Recognition of a bacterial antibiotic biosynthesis monooxygenase by a nanobody

A surface that mixes hydrocarbon with charges of both signs poses a double problem: a binder must cover the nonpolar atoms without leaving buried polar groups unpaired. This site on a bacterial antibiotic biosynthesis monooxygenase is such a surface, built from helices, strands and a proline-bearing loop. All structures and binding outcomes described here are computed rather than measured.

Target sequence: MAIRVGLLVTIEAKPTKGDEVASFLESAQKLVEQEPATVTWYAVRLGPTSFGIFDTFGDDEGRQAHLSGAVAEALGKAAPDLLAAPPEIRPVEVLATTTRR

Starting nanobody (VHH): AVQLQASGGGFVQPGGSLRLSCAASGFTLGILSMGWFRQAPGKEREFVSAIDFLFDATYYADSVKGRFTISRDNSKNTVYLQMNSLRAEDTATYYCAASEYVVHGEAELYQYWGQGTQVTVSS

A model of the two together, with the target as the first chain:
């Protein structure tokens, strides 16, 4: 599947909730694996309380399916307890990618 | 297509109040943010306020914090801007906008725009 579009997500945990957000993001992998339109998904830790997600899709429809899916719903439910600020979820165009053969 | 209908503008004296409404209709599947921008004659369009529908977070430009309040109804199809303690510099055309993403003050990230409603604050 050709990768064309993606999302950049910024996540800031509450001062004492960094490890819990890390655990949440690790557990979200199983939900993402059930999304046939999500081509790649990376959850990253930038610091003790700062995180990001970069994920990719073949088209706008796959991206919208992810935004209405289980990961987004779970993040919305967890945010009041875990996050210091609401995440920003920005659309991006994927200009280039590589894959291992 | 998504259509946005803004209403509630008018003339008001300094210190007065107005409540703007923006109703979304048409194919509204996937709208995750709505917001307000304003443009005075001869000025650049500027961000006023936004609310996202995934986290229910609200955002405000510094110039309106404490005076304006954004809210939405339970259907997620209508947002309101309560404008209190209005000043002459609030005079502008107010535009409602909607985004398929969770975004704040960058107008280029909003895909849908209403026609605008005029707010005039004058003695």

Numbering runs sequentially along each chain, not by an antibody scheme. All three binding loops reach the target. In CDR1, L32 rests on target L67. In CDR2, F55 lies against target L75, G76, A79, P86, P87 and I89, while binder A57 and Y59 meet target P86. CDR3 stretches from target R63 in a helix to I89, R90 and P91 in a strand. Each trial alters the baseline, meaning the best binder so far.

Trial 1 combines S33T and E100R. S33 has no lasting target contact, and E100 grazes target Q64 and L67. For this variant, the predicted affinity improves greatly, and it becomes the baseline. R100 forms a salt bridge with target D60 and lies against Q64, and binder Y101 gains a hydrogen bond to target D60. Charge pairing is a plausible reason, but T33, though still out of contact, could contribute by shaping the loops.

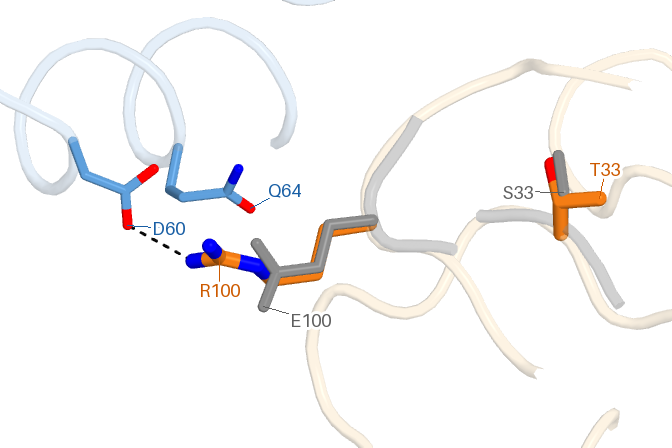
E100R and S33T near target D60 and Q64, with old side chains gray, new ones orange and target residues blue. Here and below, any dashes link polar atoms that lie close in one sampled model; the text goes by what most predictions agree on, which may be fewer bonds.

Trial 2 makes V103I and H104P in CDR3. V103 brushes target E88 and I89, and H104 brushes only E88. The computed verdict is stabilizing for binding, and both changes are kept. I103 packs against target E88, I89 and R90, binder L54 reaches target A72, and P104 has no regular partner. The larger side chain may fit more closely, or proline may stiffen the loop.

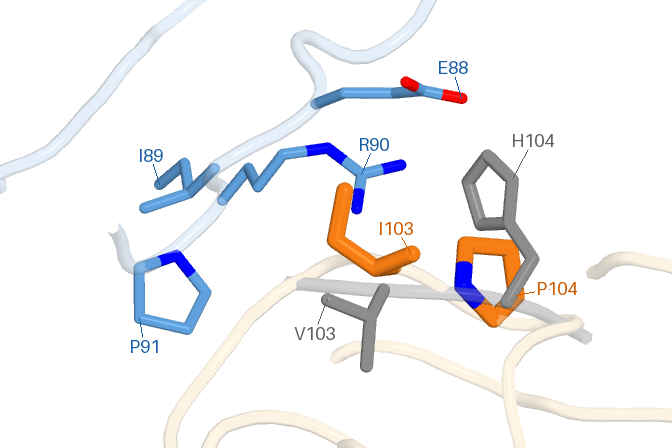
V103I and H104P beside target E88, I89, R90 and P91.

Trial 3 introduces G30R and E106R. G30 in CDR1 skims target Q64, while E106 in CDR3 forms a salt bridge with target R90. Under these changes, modelled affinity goes down, and the baseline stands. R30 only grazes target Q64 and S68, and R106 puts a positive charge near target R90, probably turning attraction into repulsion.

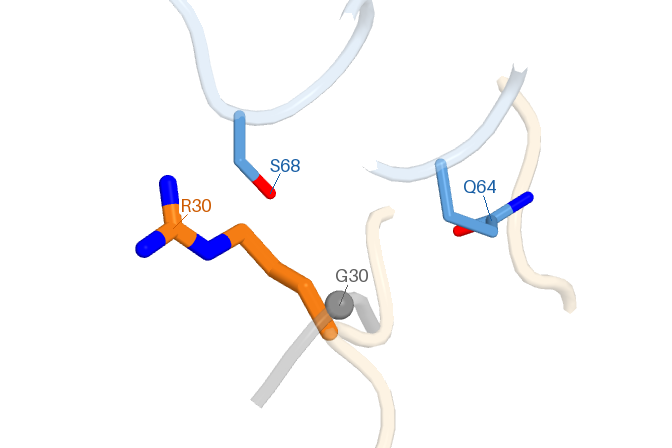
G30R beside target Q64 and S68.

Trial 4 pairs R100T with V102Y. R100 engages target D60 and Q64, and V102 holds target I89 through packing and a hydrogen bond between backbones. Here the changes lower predicted binding sharply. No reliable bound arrangement emerges, so any explanation is tentative: threonine cannot form the salt bridge, and tyrosine may crowd the paired backbones.

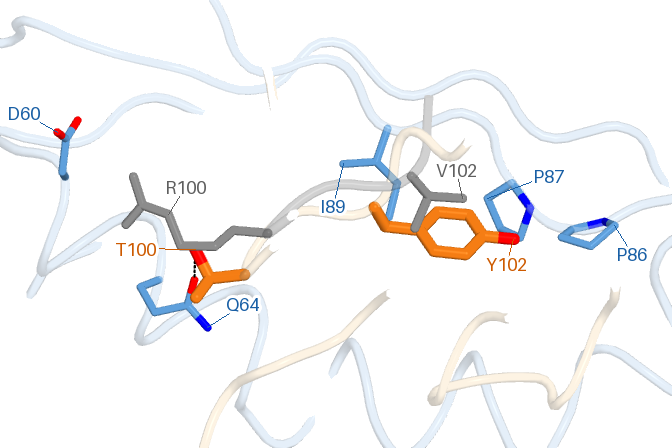
R100T and V102Y with target D60, Q64, P86, P87 and I89.

Trial 5 makes G30E and D52T, where G30 lightly touches target Q64 and D52, in CDR2, grazes target P86. As for this pair, the nanobody is predicted to end up binding far worse. E30 now lies against target Q64, but T52 has no stable contact, F55 loses target A79, and Y101 loses its bond to target D60. Small shifts in the loops may be disturbing contacts farther away.

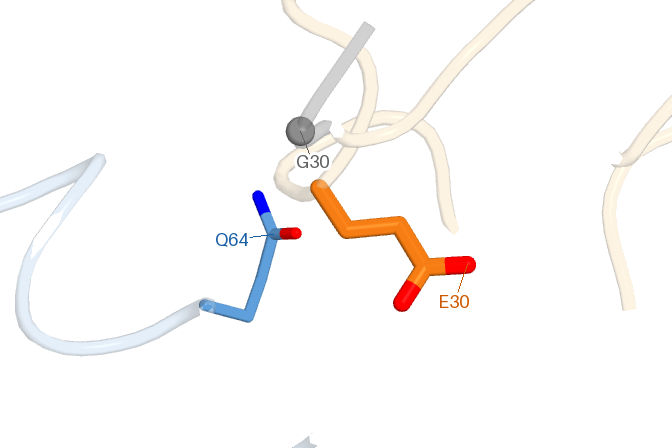
G30E beside target Q64.

Trial 6 combines G30A and A57V. G30 sits just within reach of target Q64, and A57 rests on target P86. For this variant, the computed affinity declines steeply, and its placement is uncertain. Valine may be too bulky beside the proline, or position 30 may need the backbone freedom of glycine, which would fit the arginine and glutamate variants too.

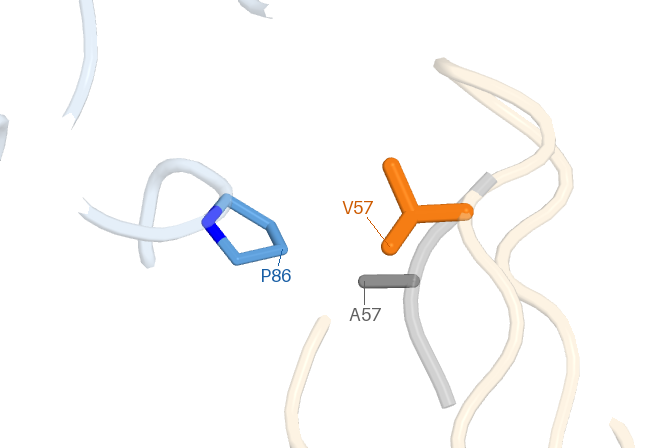
A57V beside target P86.

Trial 7 introduces L32N and I103L. L32 covers target L67, and I103 lies along target E88, I89 and R90. The predicted verdict is strongly destabilizing for binding, with no dependable model of the complex. A polar amide is probably a poor partner for the target's leucine, although the altered branching at 103 may also cost something.

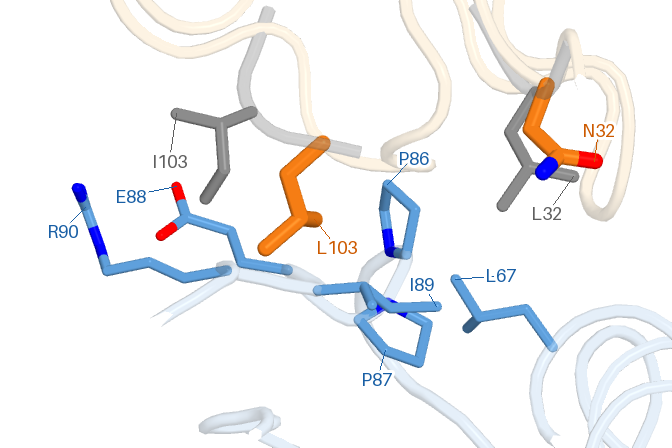
L32N and I103L laid onto the baseline pose, with target L67 and P86 through R90.

Trial 8 makes Y101Q and I103M. Y101 packs against target L7, R63, L67 and P91 and hydrogen-bonds to D60, R63 and Q64, while I103 covers target E88 through R90. Under these changes, expected affinity goes far down. The binder cannot be placed with confidence. Glutamine can still form hydrogen bonds, but it presumably cannot replace the broad face of the ring.

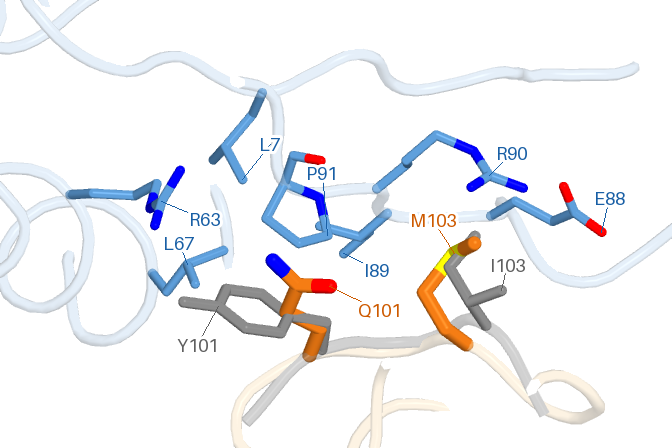
Y101Q and I103M laid onto the baseline pose, with target L7, R63, L67 and E88 through P91.

Trial 9 pairs I103V, which restores the starting residue, with L109Y. I103 contacts target E88, I89 and R90, and L109 in CDR3 rests on target P91. Here the changes raise predicted binding, and both enter the baseline. Y109 keeps the contact with target P91 and adds packing and a hydrogen bond to R90. V103 retains target E88 and R90 but gives up I89. The tyrosine's added contacts are the likelier source of the gain, though neither change is tested alone.

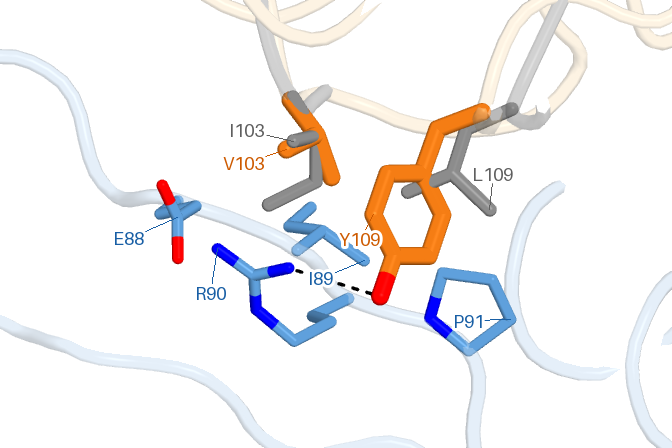
I103V and L109Y beside target E88, I89, R90 and P91.

Trial 10 applies A57S and Y59N to CDR2 residues that both lean on target P86. As for these changes, the nanobody ends up binding far worse in the prediction, without a well-defined orientation. A proline ring offers a hydrocarbon surface, which small polar side chains probably cover poorly.

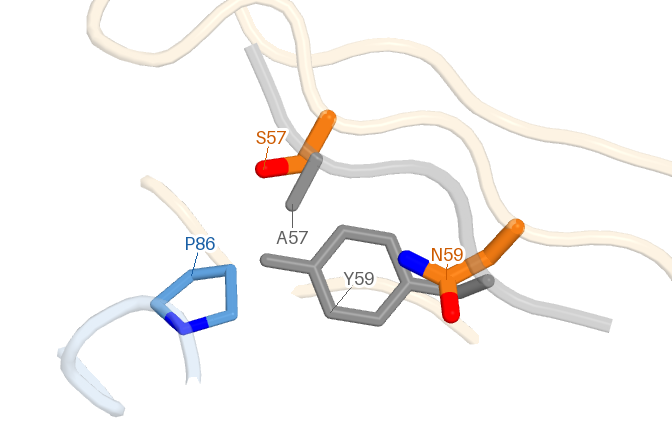
A57S and Y59N beside target P86.

Trial 11 combines F55A and Y101S. F55 occupies the patch around target L75, A79 and I89, and Y101 the patch around target L7, L67 and P91. For this variant, the modelled affinity declines greatly, and no trustworthy complex results. Removing both rings likely leaves much nonpolar surface uncovered, though their shares cannot be separated.

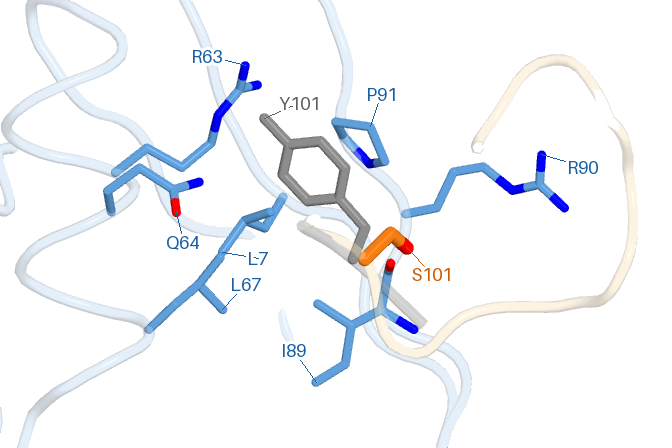
Y101S laid onto the baseline pose, among target residues including L7, R63, L67 and P91.

Trial 12 makes R100F and Y109F. R100 bonds to target D60 and Q64, while Y109 bonds to target R90 and covers P91. The computed verdict is strongly destabilizing for binding. The new contacts are uncertain, but phenylalanine offers neither a charge nor a hydroxyl, so the loss of polar pairing at both positions is a reasonable explanation.

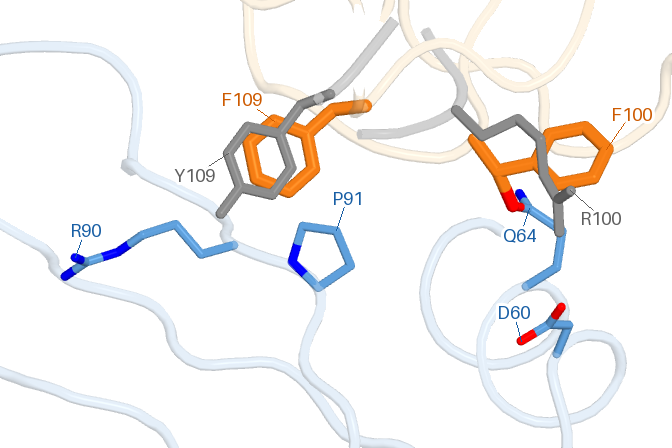
R100F and Y109F with target D60, Q64, R90 and P91.

Trial 13 introduces L32V and Y101T. Both original residues touch target L67, and Y101 also meets target L7, D60, R63 and P91. Under these changes, predicted affinity goes down sharply, leaving the bound geometry unresolved. The shorter, beta-branched side chains probably fall short of the leucine that their predecessors share.

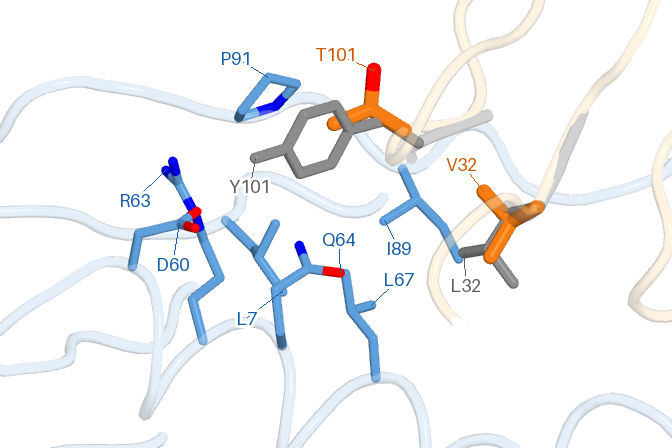
L32V and Y101T laid onto the baseline pose, among target residues including L7, D60, R63, L67 and P91.

Trial 14 pairs F55M with Y101W. F55 spans the helix and loop around target L75 and P87, and Y101 packs beside target L7 while bonding to D60 and R63. Here the changes lower expected binding greatly, and no convincing placement is found. Both replacements are large and hydrophobic, which suggests that shape, or the tyrosine hydroxyl, matters as well.

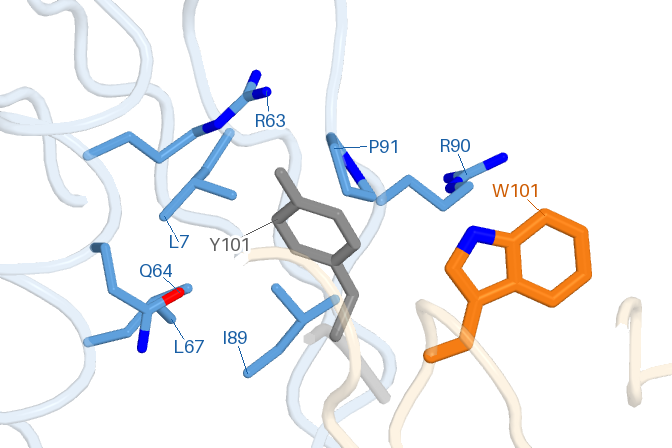
Y101W among target residues including L7, R63, L67 and P91.

Trial 15 makes R100E and A107E. R100 pairs with target D60 and bonds to Q64, whereas A107 in CDR3 has no regular partner. As for this variant, it is predicted to bind about as well as before, and the baseline stays. E100 only grazes target Q64 and L67, E107 remains free, and Y101 loses its bond to target D60. The contacts do not explain this tolerance, which cautions against crediting the salt bridge alone for trial 1.

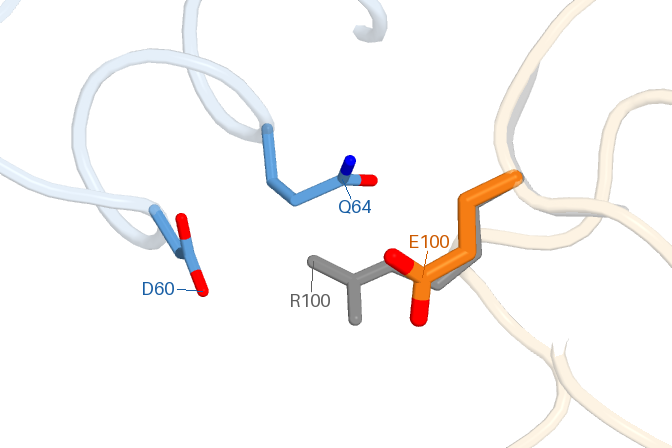
R100E beside target D60 and Q64.

Trial 16 combines I31L in CDR1 and P104R in CDR3, replacing residues with no persistent target contact. For this variant, the computed affinity declines steeply. L31 stays clear of the target and R104 bonds to the backbone of target P86. However, E106 loses its salt bridge to target R90, V103 leaves target E88, and R100 loses its bond to target Q64. Proline may help by holding CDR3 in shape.

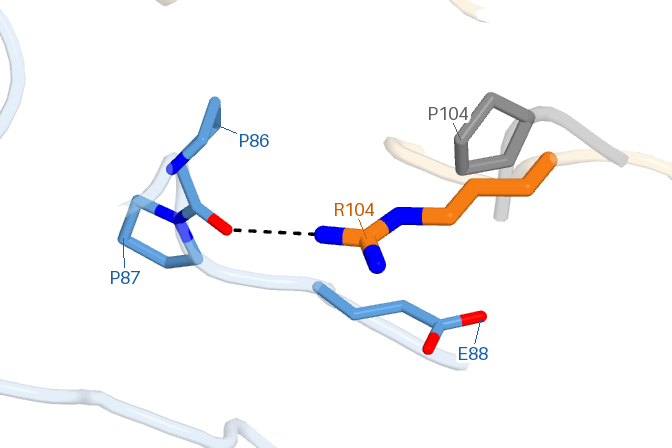
P104R beside target P86, P87 and E88.

Trial 17 joins R100E to V103P. R100 engages target D60 and Q64, and V103 lies on target E88 and R90. The predicted verdict is destabilizing for binding. E100 and P103 make only glancing contacts, and although P104 settles onto target E88 and R90, L54 loses target A72 and Y101 its bond to target D60. Since R100E is tolerated in trial 15, suspicion falls on proline at 103.

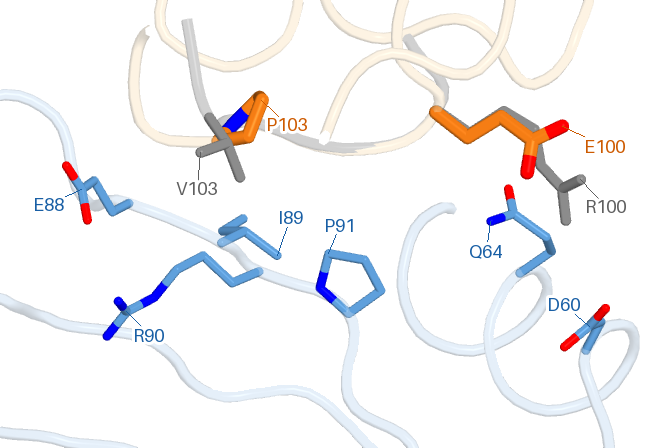
R100E and V103P with target D60, Q64 and E88 through P91.

Trial 18 makes V102Y and E106N. V102 pairs with the backbone of target I89, and E106 forms a salt bridge with target R90 while lying near the like-charged E88. Under these changes, modelled affinity goes far down. Y102 still touches target I89 but lacks the backbone bond, N106 has no lasting contact, and Y109 loses its bond to target R90. These losses along the strand apparently outweigh any relief from repulsion.

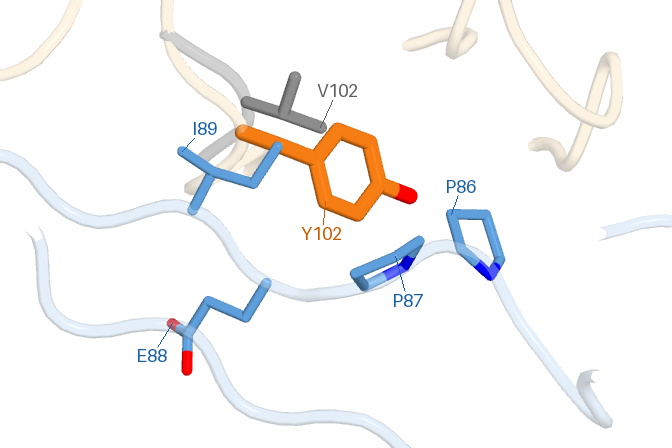
V102Y beside target P86, P87, E88 and I89.

The best design overall is that of trial 9. It differs from the start by S33T, E100R, H104P and L109Y, and is predicted to bind far better, with a confidently modelled interface.

Final nanobody: AVQLQASGGGFVQPGGSLRLSCAASGFTLGILTMGWFRQAPGKEREFVSAIDFLFDATYYADSVKGRFTISRDNSKNTVYLQMNSLRAEDTATYYCAASRYVVPGEAEYYQYWGQGTQVTVSS

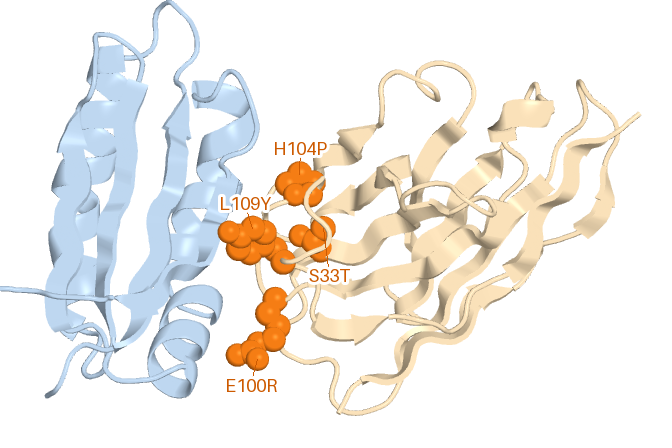
The whole final complex, with the target pale blue, the binder pale orange and side chains that differ from the start as orange spheres.

The predictions favor a binder built around two aromatic residues: F55 on the nonpolar patch near target L75 and I89, and Y101 against target L7, L67 and P91, with hydrogen bonds to D60 and R63. Around them, they favor L32 on target L67, and A57 and Y59 on target P86. Along the target strand, the preferred binder residues are a compact V102 that permits backbone pairing, valine or isoleucine at 103, proline at 104, and an acidic E106 together with Y109 to engage target R90. Arginine at 100 complements target D60, although glutamate is tolerated in one combination.

Because the changes come in pairs, these assignments remain inferences. On that footing, the predictions argue against shrinking or reshaping the aromatic residues, setting small polar groups against target L67 or P86, replacing binder G30, adding bulk at binder position 102, and facing target R90 with a positive charge.